The target is the bacterial large ribosomal subunit protein uL22, with the sequence: MEVRAIYKMARISPFKSRDVARSIKGMDARDAFNVLAFYPKKAARLIRKTLGSAIANAENNHNLRAQDLYVKGVFVDEGPKFRRYQPKARGSAGIIRKRTAHICVVLDEKENKS

The starting binder is a nanobody of 120 residues, with the sequence: QGQLVESGGGLVQPGGSLRLSCADAGSDNSFDAMGWYRQAPGKERELVARIDAAGITGYADFVKGRFTISRDNAKSTLYLQMNSLKPEDTAMYYCAKLVRDSSGQLHIYWGQGTRVTVSA

The two are predicted to dock like this:
């Protein structure tokens, strides 16, 4: 059974987040939660928060135990951009538009009772 | 896991000190990071302190300058100097090693733990 959580409208670069995501794919859910605490990077912190939400969802809504879960995937997709008028500052480098990203953490049950 | 062996735990009075050791047998000192975690009865395991291969350290907020992590690469041993111990520091303390393989995948290895008890 897959359980997932999404952190919408995150202000992070999908590119920088993908290295962190790849590093924990396939890992025991609790181990991944602890590994992400090692890295004081914004991407790691937000992915860890999303992972915590996915674990809580599995426990509270599906009666699963965290020890029976592994990280099936972590996906960081570009989210909607804000489309209101955005005045550009004077000069050549316009204000960088606020990009959003969606962080999705997918957990799945381990094959055996492990 | 069987390669990380913690020692130095024990019973100590509040305000006392302990030094934990973690022998990383068979290490070639090729690791991404090492650290100490703790787990009190009925609580989640939490990071206490970390050190990377370049020697840069980080600490959990509850440490508040009381603990110092260090590593002696010649002895392949990780240390945690714990001063001004409080009853809430009572926990099983675990050594952890984080290794990144050639594909970029992280692997975490745990020791079996050493018990620290701080009681009046």
């Amino acid at each position: 059974m897959e359980v997932r959580a999404i952190y919408k409208m995150a202000r992070i670069s999908p590119f920088k987040s993908r290295d962190v995501a790849r590093s924990i794919k396939g890992m025991d859910a609790r181990d991944a939660f602890n590994v992400l605490a090692f890295y004081p990077k914004k991407a790691a912190r937000l992915i860890r928060k999303t992972l915590g939400s996915a674990i809580a969802n599995a426990e509270n809504n599906h009666n699963l135990r965290a020890q029976d879960l592994y990280v099936k995937g972590v996906f960081v997709d570009e989210g909607p951009k804000f489309r209101r008028y955005q005045p550009k500052a004077r000069g050549s480098a316009g204000i960088i538009r606020k990009r959003t990203a969606h962080i999705c953490v997918v957990l799945d049950e381990k094959e055996n009772k492990s | 896991q069987g390669q990380l062996v913690e020692s130095g735990g024990g019973l100590v009075q509040p305000g006392g000190s302990l030094r934990l050791s973690c022998a990383d047998a068979g290490s070639d000192n090729s690791f991404d990071a090492m650290g100490w975690y703790r787990q009190a009865p009925g609580k989640e395991r939490e990071l206490v302190a970390r050190i990377d291969a370049a020697g840069i350290t980080g600490y959990a907020d509850f440490v508040k300058g009381r603990f110092t992590i260090s590593r002696d690469n010649a002895k392949s041993t990780l240390y945690l100097q714990m001063n001004s111990l409080k009853p809430e520091d009572t926990a099983m303390y675990y050594c952890a090693k984080l290794v990144r393989d050639s594909s970029g995948q992280l692997h975490i290895y745990w020791g079996q733990g050493t018990r620290v008890t701080v009681s009046a």

The site comprises target residues D19, R22, S23, D31, N34, V35, A37 and F38 in helices, and K25, M27, Y39 and P40 in loops. Binder residues A33, Y37, L47, R50 and L98 surround target F38, while CDR3 reaches target S23 and K25. Numbering runs sequentially along each chain rather than by an antibody scheme, and all substitutions are in the binder. Both the structures and the effects on binding are computed, not measured.

With A53→S + Q105→R introduced, predicted affinity holds steady, and the starting design is kept. Position 53 in CDR2 makes no stable contact either way. In CDR3, arginine gives up glutamine's hydrogen bond to the target K25 backbone and only grazes the surface, suggesting that this bond is dispensable.

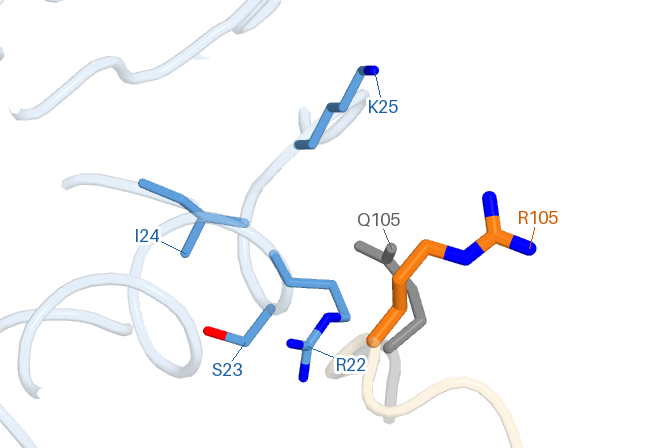
Q105→R beside target R22, S23 and K25, with the old side chain gray, the new one orange and the target's residues blue. Throughout, dashed lines are the polar contacts of just the one model drawn; the description keeps to bonds found in a majority of the models.

L98→I + L106→N is expected to leave binding about as tight, and is not retained. Isoleucine preserves the packing on target V35 and F38. Asparagine keeps the backbone hydrogen bond with target S23 and replaces leucine's packing on S23 and Y39 with hydrogen bonds, perhaps an even trade. Binder R100 also gains a salt bridge to target D19.

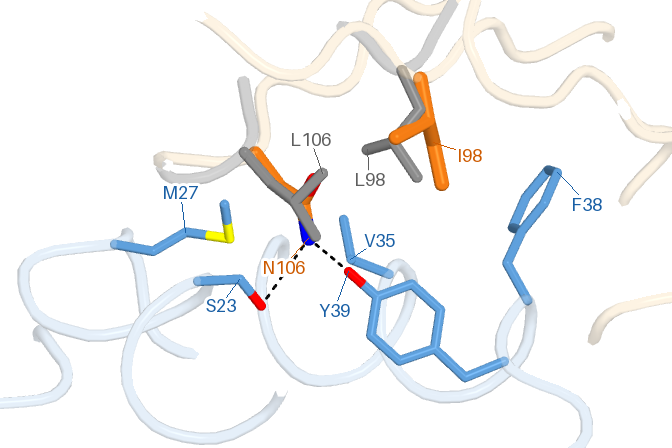
L98→I + L106→N among target S23, V35, F38 and Y39.

For R50→V + L106→A, the affinity prediction is sharply down. No reliable pose emerges, so the new contacts are unknown. Binder R50 ordinarily hydrogen-bonds to the target F38 backbone and lies against F38 and P40; valine cannot supply that side-chain bond, and alanine offers less packing surface than leucine.

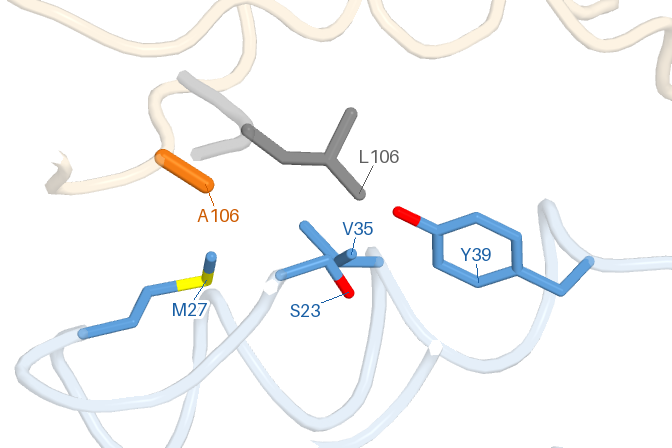
L106→A near target S23, V35 and Y39.

With Q105→R + I108→P in place, predicted affinity rises, making this the best design so far and the basis for further variants. Proline keeps isoleucine's contacts with target D31 and V35 and adds M27, and its ring may stiffen CDR3. Arginine rests against target K25 despite their like charges. Since Q105→R brings no gain in its earlier pairing, proline is the likelier contributor, though it is not tested alone.

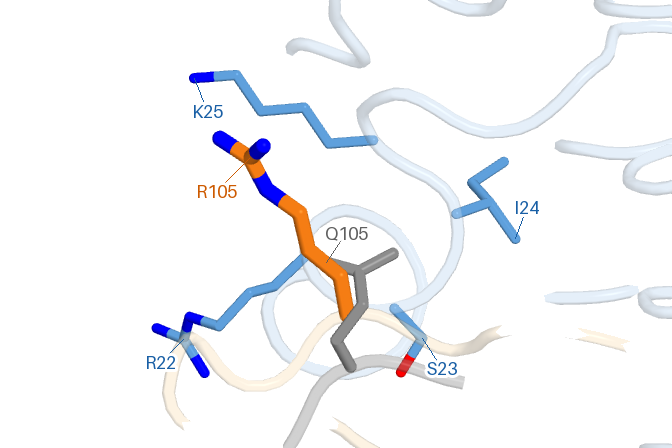
Q105→R beside target R22, S23, I24 and K25.

R100→Q + S103→W is predicted to leave the nanobody binding far less tightly. Glutamine loses arginine's hydrogen bond to target S23, while tryptophan, like serine, merely brushes target R22. Arginine's reach or charge may be what CDR3 misses.

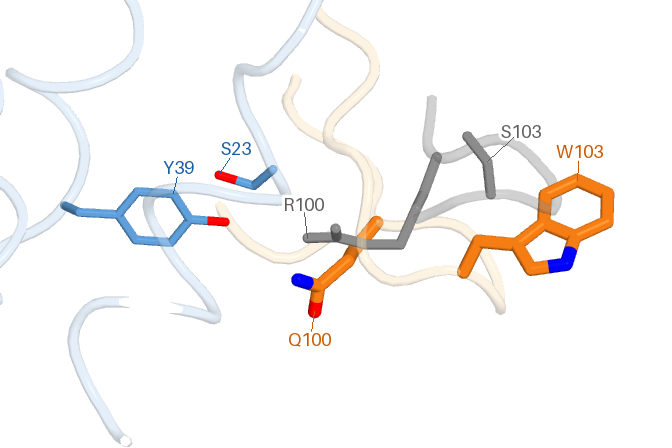
R100→Q + S103→W with target S23 and Y39.

Computed affinity drops steeply for D32→G + G35→D + R50→K + L106→Y, and no dependable pose is found. Glycine cannot reproduce the hydrogen bond from binder D32 to target Y39, and aspartate at 35 would put a charge near the ring of target F38, but the cause remains unresolved.

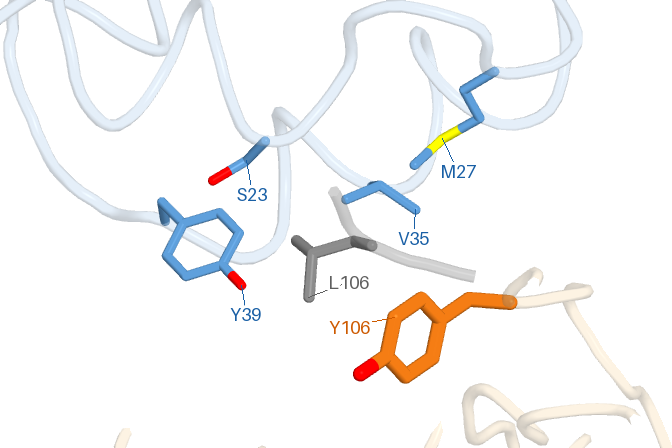
L106→Y, laid onto the earlier design's pose, near target S23, V35 and Y39.

With S30→D + A33→F introduced in CDR1, predicted affinity falls greatly. Beforehand, binder S30 has no lasting contact and A33 touches target F38. The variant cannot be placed with confidence, so contacts do not explain the loss.

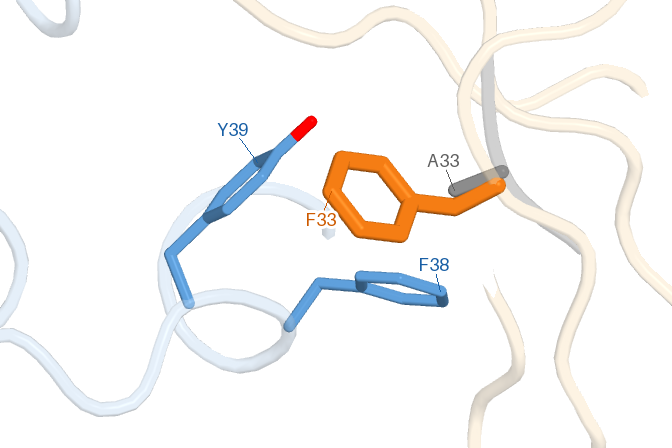
A33→F, laid onto the earlier design's pose, beside target F38 and Y39.

S30→D + D32→L leaves modelled binding much weaker. Position 30 still makes no stable contact, leucine loses aspartate's hydrogen bond to target Y39, and binder R100 releases target S23. Moving the negative charge along CDR1 may be unfavorable, though either substitution could be responsible.

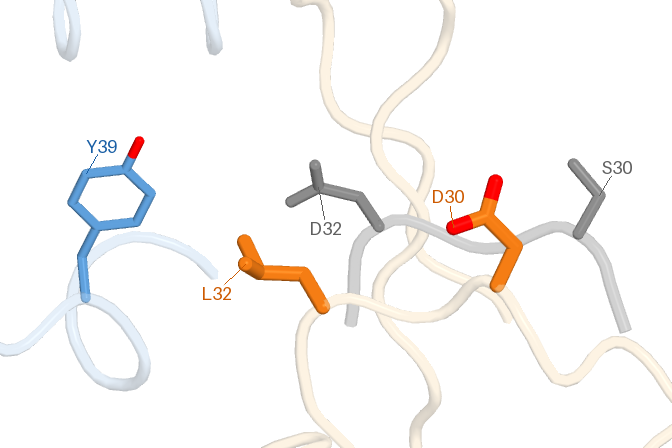
S30→D + D32→L with target Y39.

For R105→K + L106→M, predicted affinity is down. Methionine reproduces leucine's contacts, but lysine only skims target K25, where arginine packs. Binder R100 trades target S23 for a salt bridge with D19, and binder R45 reaches target N34, evidently without compensating.

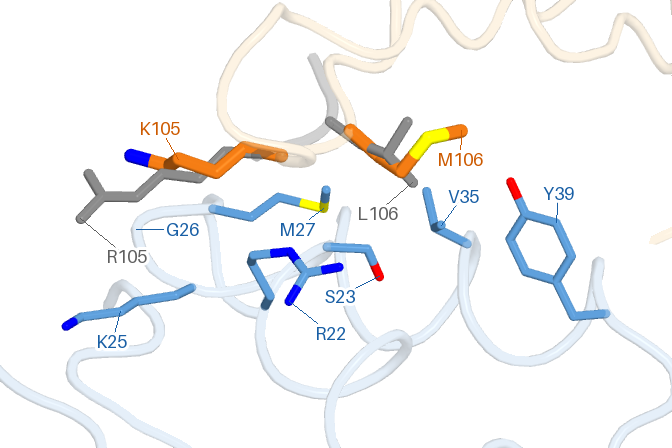
R105→K + L106→M among target S23, K25 and Y39.

With D32→L + A33→I + L106→W + H107→K, computed affinity falls steeply. Isoleucine adds contact with target Y39 and tryptophan spreads onto target V20 and I24, while position 107 stays unengaged. Leucine again forfeits the hydrogen bond to target Y39. Broader packing thus does not guarantee a better prediction.

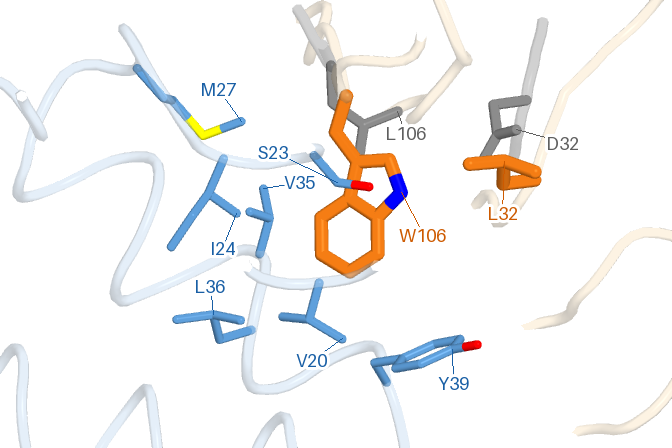
D32→L + L106→W with target V20, S23, I24 and Y39.

A33→L + R100→H is expected to loosen binding greatly. Leucine still meets target F38 and histidine still hydrogen-bonds to target S23, so the contacts offer no explanation. Histidine's shorter, mostly neutral side chain is one possible cause, and leucine's shape another.

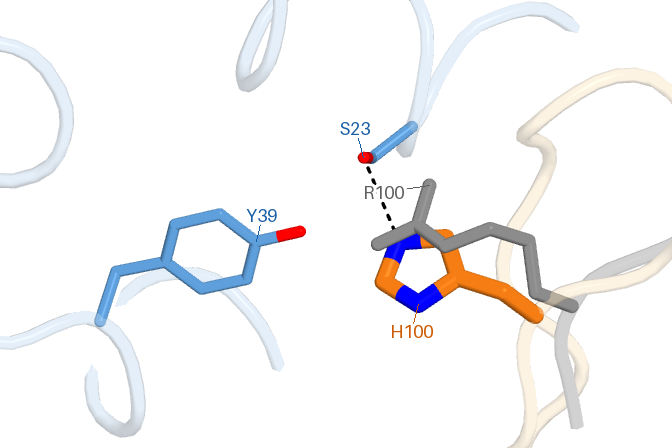
R100→H beside target S23 and Y39.

The affinity prediction for R50→G + L98→Y + S103→A + R105→S is far lower, with no trustworthy pose. Glycine removes a side chain that holds target F38, while tyrosine may crowd the space leucine fills against target V35, F38 and Y39. Neither effect is isolated.

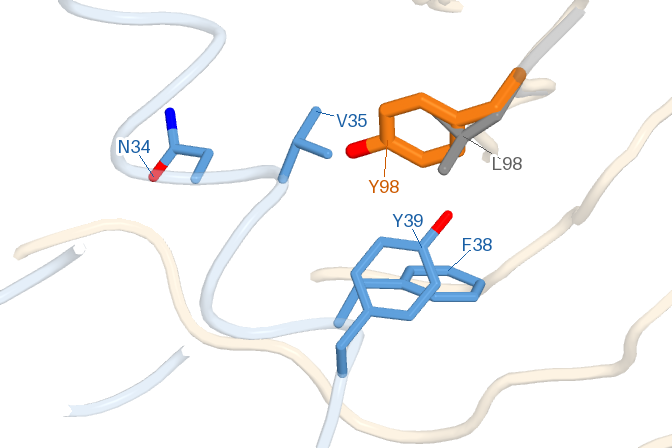
L98→Y, laid onto the earlier design's pose, near target V35, F38 and Y39.

With A53→S + A54→G + S103→R + P108→L introduced, predicted affinity falls. The first three new residues make no stable contact. Leucine touches target V35 and F38 but gives up proline's M27 and D31, and binder W110 loses its hydrogen bond to target D31, suggesting a poorer fit at the base of CDR3.

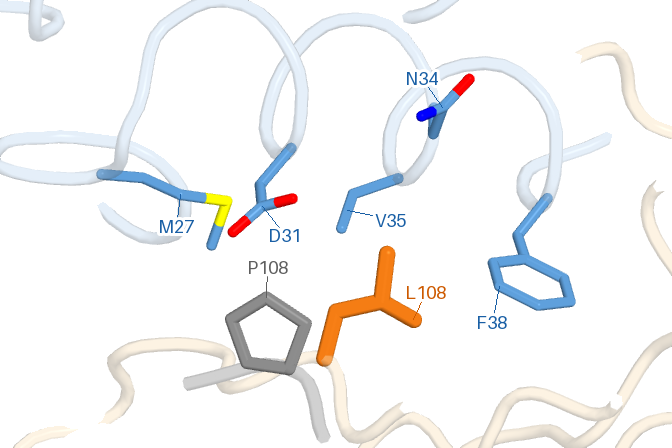
P108→L among target M27, D31, V35 and F38.

S30→D + A53→N + S102→P + P108→I leaves computed binding far weaker. Restoring isoleucine keeps target D31 and V35 but loses M27, consistent with a preference for proline. The other positions lack stable contacts before and after, yet could act through charge or loop shape.

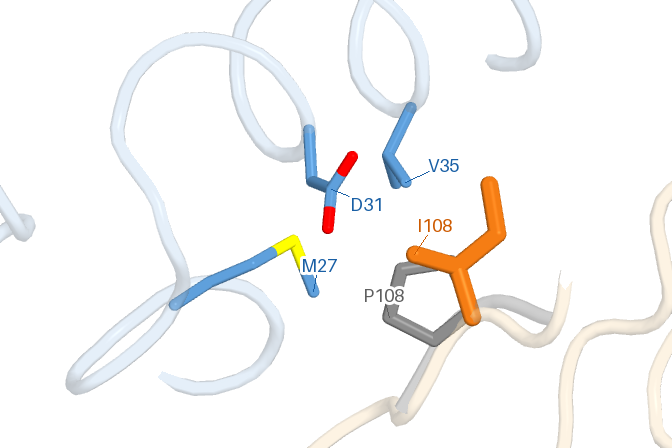
P108→I beside target M27, D31 and V35.

For L106→F + P108→L, modelled affinity is down. Phenylalanine adds packing on target I24 and V35, and binder R100 and G104 gain polar contacts with target D19 and S23, respectively. Leucine at 108 again exchanges target M27 for F38, which may outweigh these additions.

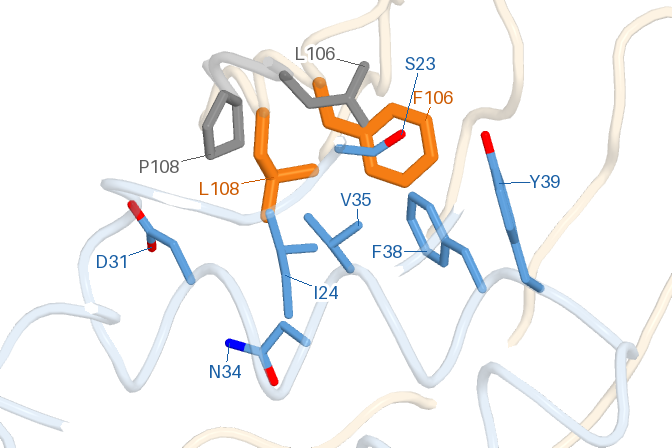
L106→F + P108→L among target S23, I24, V35, F38 and Y39.

With D32→I + R100→I + S103→Q + G104→Q, predicted affinity falls sharply. I32 lies against target Y39 and P40, but neither isoleucine keeps its predecessor's hydrogen bond, and the glutamines scarcely engage. Binder R50 also loses its bond to the target F38 backbone. The new packing seems a poor replacement for the charged side chains.

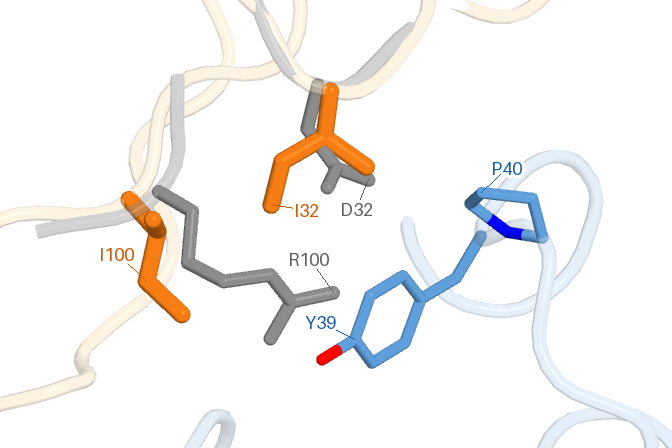
D32→I + R100→I near target Y39 and P40, with the old binder laid onto the new pose.

D32→E + A33→F + A53→S + S103→R is predicted to leave the nanobody binding more tightly, and becomes the best design so far. Phenylalanine extends alanine's contact with target F38 to Y39, plausibly forming an aromatic cluster, and binder W110 gains target V35. E32 and S53 make no stable contact, and R103 only grazes target R22. The hydrogen bonds from position 32 to target Y39 and from R100 to target S23 disappear, so neither is essential. Because A33→F fares badly alongside S30→D, the credit belongs to the combination.

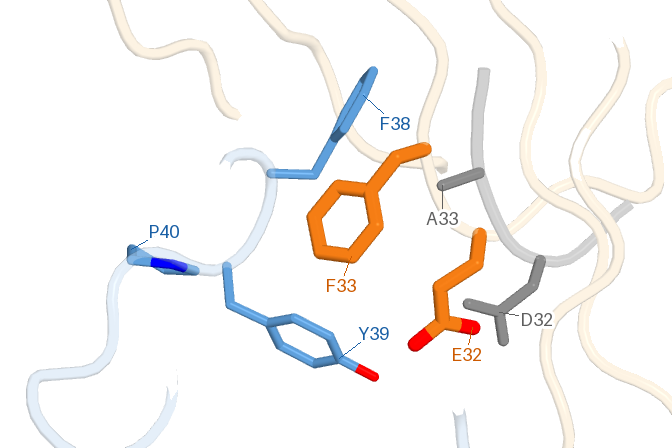
D32→E + A33→F beside target F38, Y39 and P40.

The best design overall carries D32→E + A33→F + A53→S + S103→R + Q105→R + I108→P and is predicted to bind far better than the start. Its sequence is: QGQLVESGGGLVQPGGSLRLSCADAGSDNSFEFMGWYRQAPGKERELVARIDSAGITGYADFVKGRFTISRDNAKSTLYLQMNSLKPEDTAMYYCAKLVRDSRGRLHPYWGQGTRVTVSA

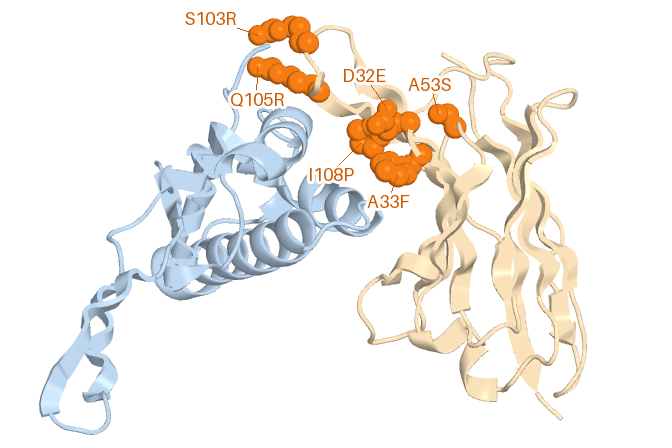
The final complex, with the target pale blue, the binder pale orange and side chains that differ from the start as orange spheres.

The predictions favor a binder that encloses target F38 with aromatic and aliphatic side chains, here F33, Y37, L47, A96 and L98, while R50 hydrogen-bonds to its backbone. Framework Y37 and W110 add hydrogen bonds to target N34 and D31, respectively. In CDR3, they favor proline at 108 against target M27, D31 and V35, arginine at 100, finally bonded to target Y39, and a backbone pairing of position 106 with target S23, for which leucine suffices.

They disfavor variants that replace binder R50, R100 or P108, remove the acidic side chain at 32, add one at 30, or enlarge position 106, although each warning rests on combined substitutions. Extra contacts alone are a poor guide to predicted affinity.